# Redesigning a minibinder for an Hpt domain-containing protein

The target is an Hpt domain-containing protein from Gammaproteobacteria.

Target sequence: MTDRFAQLKLKYTSTFAQKKQDLKSAWENKEMTVLENGLHKLAGSSGGYGFDELSVLCYQAMKLLDGYNPDNSNQLTEVLTQIFAILEKG

Starting binder: EEEEEEEEEAENLNALILIIRNMIKNQRLFLEDIETSKEKGNLSRKYRKIIKNDIRLLKKLLKIVKEAKKKGDTDFDFEKVAEIIDEF

A model of the two together, with the target as the first chain:
Amino acid sequence: MTDRFAQLKLKYTSTFAQKKQDLKSAWENKEMTVLENGLHKLAGSSGGYGFDELSVLCYQAMKLLDGYNPDNSNQLTEVLTQIFAILEKG
Amino acid sequence: EEEEEEEEEAENLNALILIIRNMIKNQRLFLEDIETSKEKGNLSRKYRKIIKNDIRLLKKLLKIVKEAKKKGDTDFDFEKVAEIIDEF
């Protein structure tokens, strides 16, 4: 029998596709405040369900975004790509 | 019927407590990384402030859930709290 934590975790991961799309849209439309807010929420909540790598990556993306310039755009892209891969995989 | 509801609420509250405790643990690791980091400046101060505030709010939420569990509060809004922590 699945415990209540596992049930909440499955419900949480059921939103990953939408979260990925929201973050990608914000990034593509250069809505950097929207992107940072979404990353903050994901960094804050995902660790509760054991998604520690996702949480760390989101936090790293927030820091890169706050100091964003052409020189660090490759680093930000690499971190975001890893975030999207985790959200796809679930 | 009432016993079944109380047991279900206890399981809900136990799950929330676990999730919130994990969130606090994770945020404390981020705070520790910042405090031991050689990266000093406005960026570090910004995120330290954000993380400390998040931990403060999570501790308040944890106390509320633990008190609801102790009292056997059947009117506790489990779904509302679950939404709050998922969008924290």

All structures and outcomes here come from a computational prediction of the interface, not from measurement.

## Leucine in place of Phe78, aspartate in place of Glu87

Problem: What do smaller side chains do in the binder's third helix?

Solution: The modelled interface holds level, so the starting design stays. Leu78 loses phenylalanine's contact with target Leu8, while the shorter Asp87 keeps the salt bridge to target Lys41.

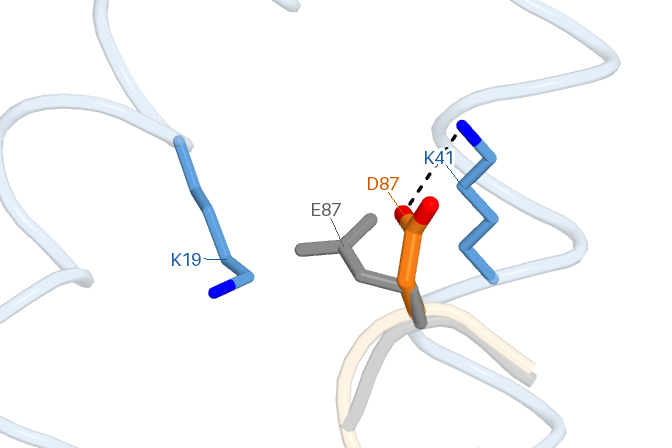
Aspartate (orange) in place of Glu87 (gray), with target Lys19 and Lys41 (blue). Dashes in these pictures mark polar contacts in a single prediction; a bond that most other predictions lack is treated as absent in the text.

## Arginine in place of Leu18, leucine in place of Ile51

Problem: What comes of a charge in helix 1 and different branching in helix 2?

Solution: Little changes, and neither mutation is kept. Arg18 lies against target Phe5 as leucine did, plausibly using its hydrocarbon stem. Leu51 loses steady contact with target Tyr59.

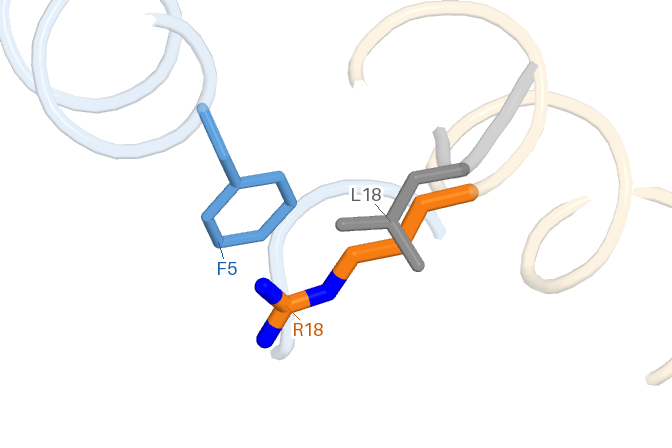
Arginine in place of Leu18, with target Phe5.

## Methionine in place of Leu18, serine in place of Asn22, leucine in place of Phe30, glutamine in place of Ile34

Problem: How does this reworked first helix fare?

Solution: It matches the starting design, which stays. Ser22 loses the hydrogen bond to the target's Gly48 backbone, while Gln34 gains one to target Lys63. Met18 still meets target Phe5, and Leu30 covers target Val56 and Tyr59 but not Ser55.

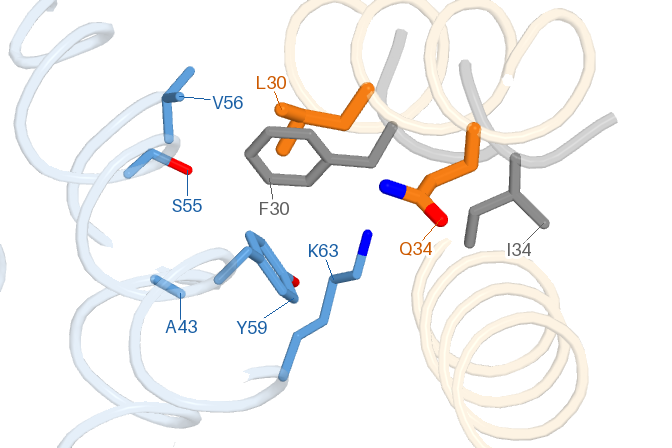
Leucine in place of Phe30 and glutamine in place of Ile34, with target Val56, Tyr59 and Lys63.

## Aspartate in place of Glu87, tryptophan in place of Phe88

Problem: What if the binder ends with a shorter acid and a larger ring?

Solution: The modelled interface is essentially unchanged, and both mutations are dropped. Asp87 still pairs with target Lys41, and tryptophan, like phenylalanine, only grazes the target.

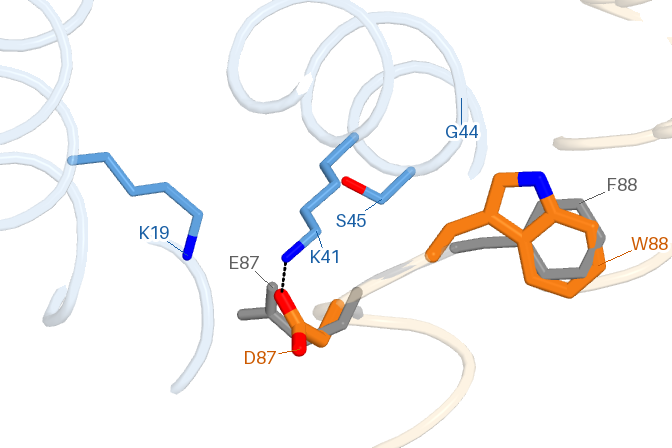
Aspartate in place of Glu87 and tryptophan in place of Phe88, with target Lys41, Gly44 and Ser45.

## Glutamine in place of Met23, methionine in place of Ile85

Problem: What follows from an amide in helix 1 and an unbranched side chain in helix 3?

Solution: The modelled interface deteriorates, so neither is kept. Gln23 trades methionine's packing against target Gly48 for a hydrogen bond to the target's Gly44 backbone. This glycine-rich surface may prefer nonpolar cover, though Met85, which no longer brushes target Tyr49, could also contribute.

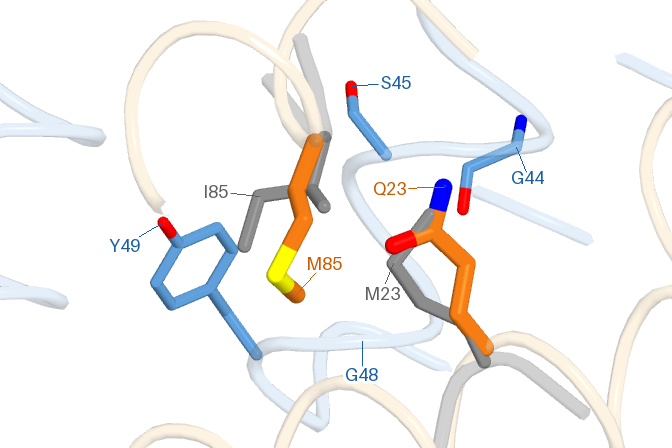
Glutamine in place of Met23 and methionine in place of Ile85, with target Gly44, Gly48 and Tyr49.

## Arginine in place of Lys25, phenylalanine in place of Leu43, tyrosine in place of Ile51, asparagine in place of Asp75

Problem: How do aromatic rings in helix 2 fare alongside conservative mutations elsewhere?

Solution: The modelled interface improves, making this the best design so far. Leu43 reached only target Asp66, whereas Phe43 also covers target Tyr59, Met62 and Lys63. Tyr51 keeps target Tyr59 and adds His40. Arg25 and Asn75 make no steady contact, so the broad rings are the likelier cause, although neither is tested alone.

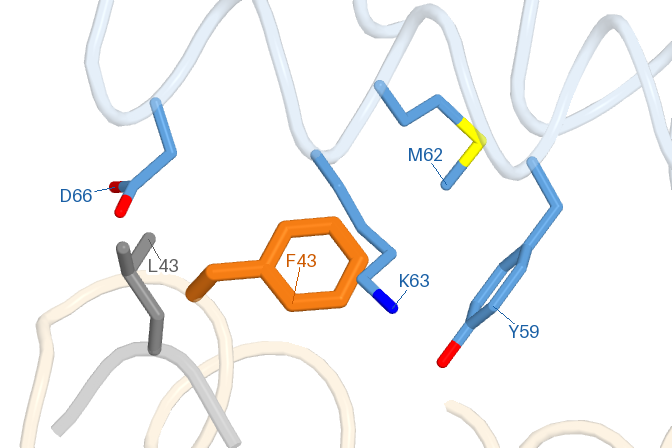
Phenylalanine in place of Leu43, with target Tyr59, Met62, Lys63 and Asp66.

## Aspartate in place of Phe30, leucine in place of Phe43 and Phe78, histidine in place of Phe88

Problem: What happens when phenylalanines across the binder are replaced?

Solution: The modelled interface deteriorates, and the phenylalanines stay. Asp30 loses target Ser55 and Val56, while Leu43 loses target Tyr59 and Met62. Reduced nonpolar coverage of this target helix is a plausible cause.

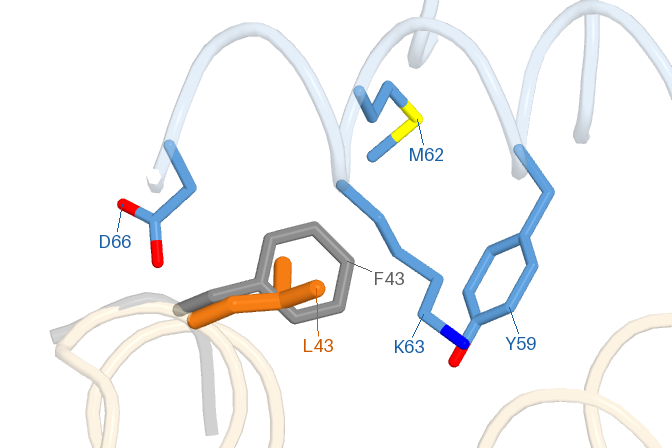
Leucine in place of Phe43, with target Tyr59, Met62, Lys63 and Asp66.

## Serine in place of Met23, valine in place of Asp33 and Ile34, alanine in place of Asn42

Problem: How do compact side chains fare in the first two helices?

Solution: This design is set aside because the modelled interface deteriorates. Val33 still touches target Tyr59 but cannot make aspartate's hydrogen bond to it or its salt bridge to target Lys63. Ser23 hardly reaches target Gly48, where methionine rested. Either loss could matter.

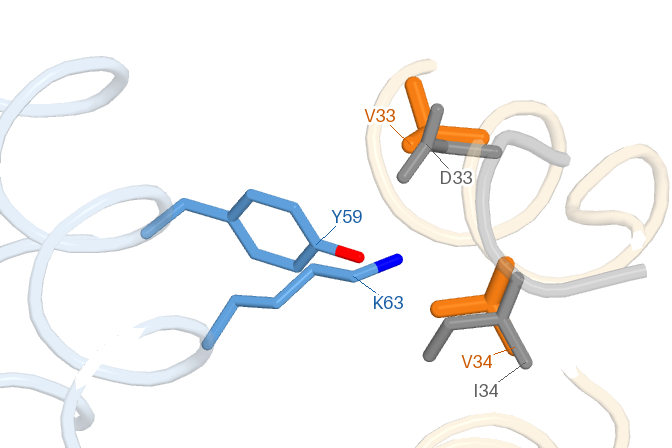
Valine in place of Asp33 and Ile34, with target Tyr59 and Lys63.

## Lysine in place of Glu11, phenylalanine in place of Tyr47, histidine in place of Tyr51, threonine in place of Ile85

Problem: What if helix 2's tyrosines change, along with positions in the other helices?

Solution: The modelled interface deteriorates sharply, and nothing carries forward. Lacking a hydroxyl, Phe47 loses the hydrogen bond to target Glu36 and retains only its packing against target Met62. His51 leaves target His40 and only skims Tyr59, while Lys11 loses target Met1. The damage probably centres on helix 2.

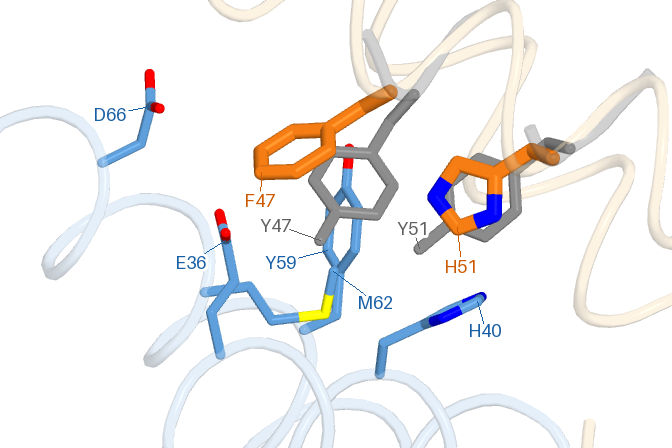
Phenylalanine in place of Tyr47 and histidine in place of Tyr51, with target Glu36, His40 and Tyr59.

## Methionine in place of Phe30, aspartate in place of Asn42, histidine in place of Phe43, isoleucine in place of Phe88

Problem: What comes of a more polar start to helix 2 and fewer rings elsewhere?

Solution: A large deterioration in the modelled interface rules this design out. His43 hydrogen-bonds to target Asp66 but gives up target Tyr59, Met62 and Lys63, and Met30 holds only target Tyr59. The polar contact appears a poor substitute for broad packing.

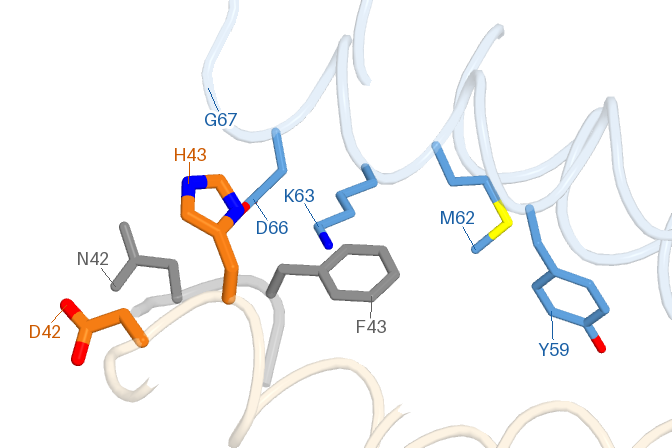
Histidine in place of Phe43 and aspartate in place of Asn42, with target Tyr59, Met62 and Asp66.

## Valine in place of Ile19, isoleucine in place of Phe30, arginine in place of Lys46, leucine in place of Glu79

Problem: How do these mutations across all three helices add up?

Solution: The modelled interface deteriorates, and all are discarded. The shorter Val19 misses target Leu8, Ile30 loses target Ser55 and Val56, and Leu79 cannot keep the salt bridge to target Lys11. Arg46 preserves the pairing with target Glu36.

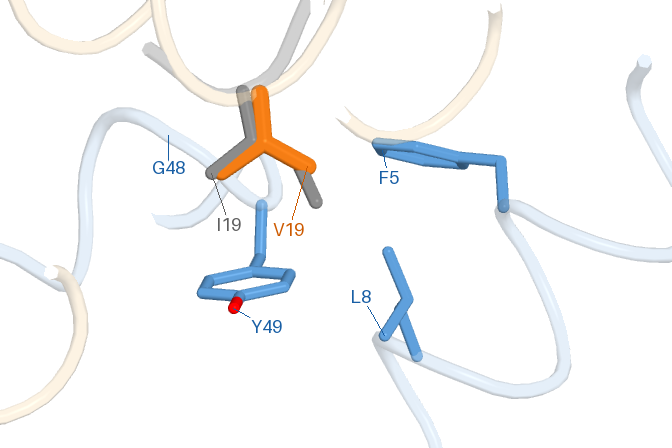
Valine in place of Ile19, with target Phe5, Leu8, Gly48 and Tyr49.

## Serine in place of Glu2 and Asn12, proline in place of Asn22, aspartate in place of Glu79

Problem: What do shorter side chains and a proline within helix 1 do?

Solution: Together they improve the modelled interface, and all carry forward. Pro22 rests against target Gly48 without asparagine's hydrogen bond, Ser12 only brushes target Arg4, and Asp79 loses target Lys11. These contacts do not explain the gain. Helix 1 may settle differently, since binder Met23 now meets target Ser45, and binder Asn26 and Gln27 hydrogen-bond to target Asp52 and the Gly44 backbone, respectively.

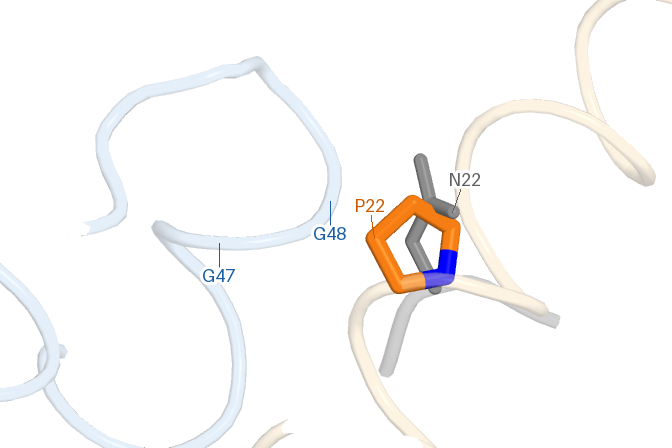
Proline in place of Asn22, with target Gly47 and Gly48.

## Aspartate in place of Glu11, arginine in place of Gln27

Problem: How does helix 1 respond to a shorter acid and an added positive charge?

Solution: The modelled interface improves, and both mutations join the best design so far. Glu11 only grazed the target, but Asp11 sits against target Thr2 and hydrogen-bonds to the backbone of target Asp3 and Arg4. These begin a helix, where free backbone NH groups typically suit a carboxylate. Arg27 keeps glutamine's bond to target Gly44 and may share the credit.

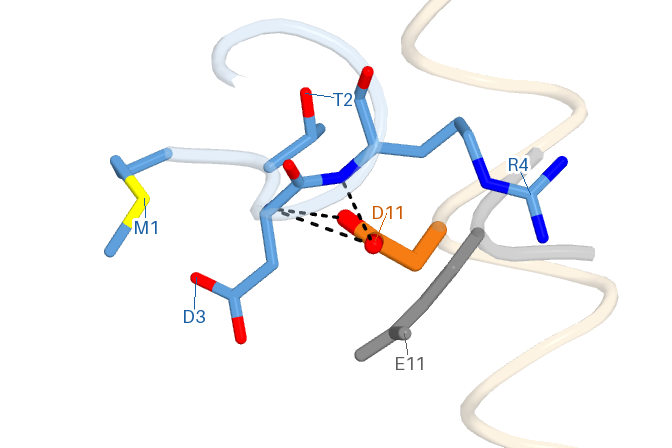
Aspartate in place of Glu11, with target Thr2, Asp3 and Arg4.

## Methionine in place of Phe30 and Asp86, proline in place of Tyr47, arginine in place of Glu87

Problem: What happens when rings in helices 1 and 2 and acids in helix 3 are replaced?

Solution: The modelled interface deteriorates greatly, so none is adopted. Pro47 touches target His40 but loses tyrosine's contacts with target Glu36 and Met62, and it may distort helix 2. Met30 loses a backbone hydrogen bond to target Tyr59, and Met86 exchanges target Lys41 for Lys11 and Tyr12.

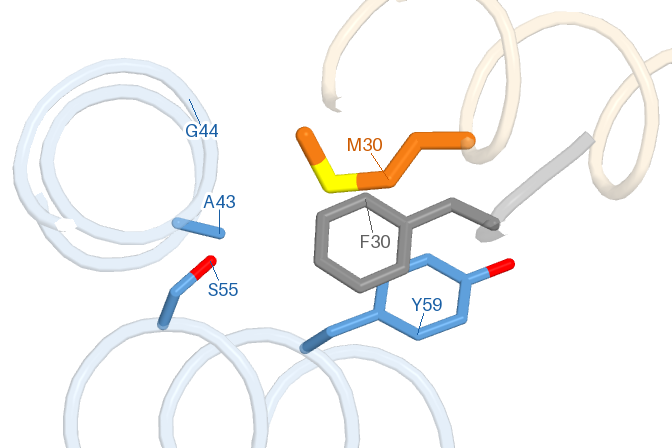
Methionine in place of Phe30, with target Ala43 and Tyr59.

## Valine in place of Ala15, Ile34 and Phe43, arginine in place of Phe30

Problem: How do valines and an arginine fare in the first two helices?

Solution: The design is dropped after a steep deterioration in the modelled interface. Val43 reaches only target Asp66, and binder Asp11 loses its bonds to the target backbone. Arg30 adds hydrogen bonds to target Ala43 and Ser55, apparently too little to compensate.

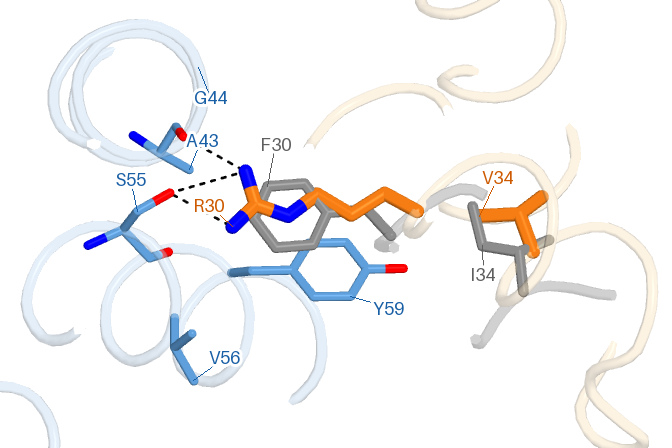
Arginine in place of Phe30 and valine in place of Ile34, with target Ala43, Ser55 and Tyr59.

## Asparagine in place of Pro22, tyrosine in place of Phe30

Problem: What if helix 1 regains its asparagine and adds a ring hydroxyl?

Solution: The modelled interface stays about level, and neither mutation is kept. Tyr30 remains against target Tyr59 and hydrogen-bonds to target Ser55, which binder Asn26 releases. Asn22 touches target Gly48 but not Gly47, and the even outcome suggests proline is not essential.

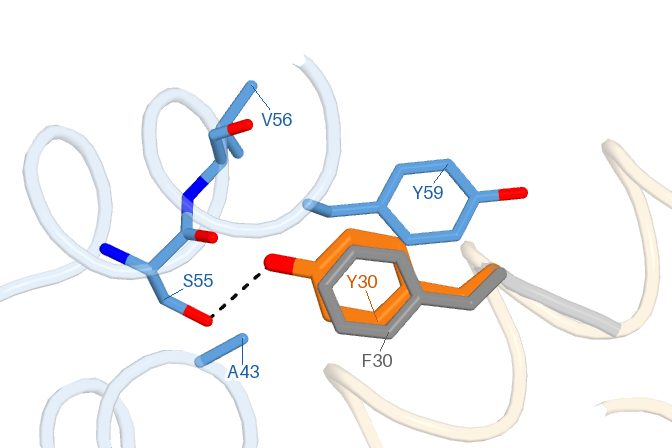
Tyrosine in place of Phe30, with target Ser55, Val56 and Tyr59.

## Arginine in place of Leu18, isoleucine in place of Leu57

Problem: How does this helix 1 arginine fare with a conservative mutation in helix 2?

Solution: There is no appreciable change, and the best design so far stands. Arg18 preserves the contact with target Phe5, and neither residue at binder position 57 steadily touches the target.

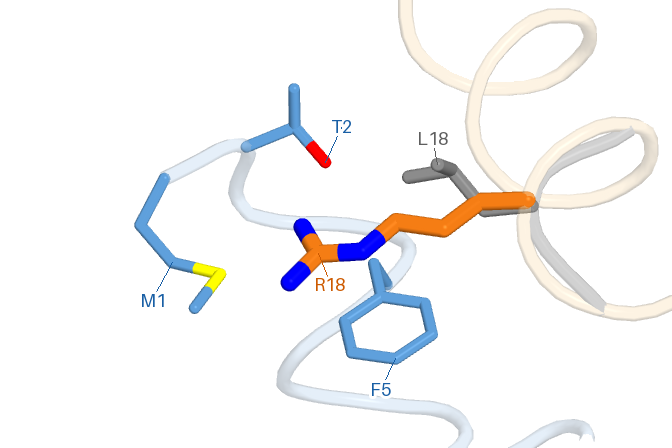
Arginine in place of Leu18, with target Met1, Thr2 and Phe5.

## The final design

The best design overall carries Ser2, Asp11, Ser12, Pro22, Arg25, Arg27, Phe43, Tyr51, Asn75 and Asp79. Its modelled interface is confidently predicted and greatly improved over the start.

Final binder: ESEEEEEEEADSLNALILIIRPMIRNRRLFLEDIETSKEKGNFSRKYRKIYKNDIRLLKKLLKIVKEAKKKGDTNFDFDKVAEIIDEF

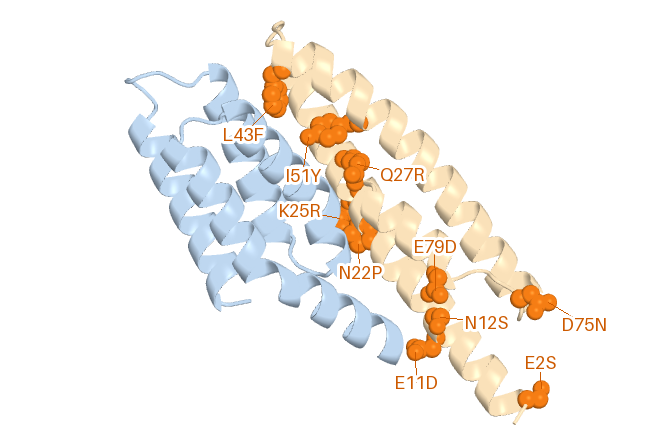
The final complex, with the target pale blue, the binder pale orange and mutated side chains as orange spheres.

## What this target wants from a binder

Because mutations always come in groups here, preferences at single positions are inferences. The predictions favor aromatic cover around target Tyr59 and Met62, supplied by binder Phe30, Phe43, Tyr47 and Tyr51, with Tyr47 also hydrogen-bonding to target Glu36. Binder position 30 appears to tolerate tyrosine or leucine.

Along helix 1, they favor nonpolar Ile19 against target Phe5, Leu8 and Tyr49, and Met23 on the target's glycine-rich stretch. Charged binder residues complete the interface: Asp11 at the start of the target's first helix, Arg25 opposite target Asp52, and Asp33 opposite target Lys63. Binder position 18 accepts leucine, methionine or arginine, and position 87 either acid.

The predictions disfavor designs with smaller or polar residues at binder position 43, a replacement for Tyr47, glutamine or serine at 23, or aspartate, methionine, isoleucine or arginine at 30. New hydrogen bonds do not rescue the designs that give up Phe43's broad packing.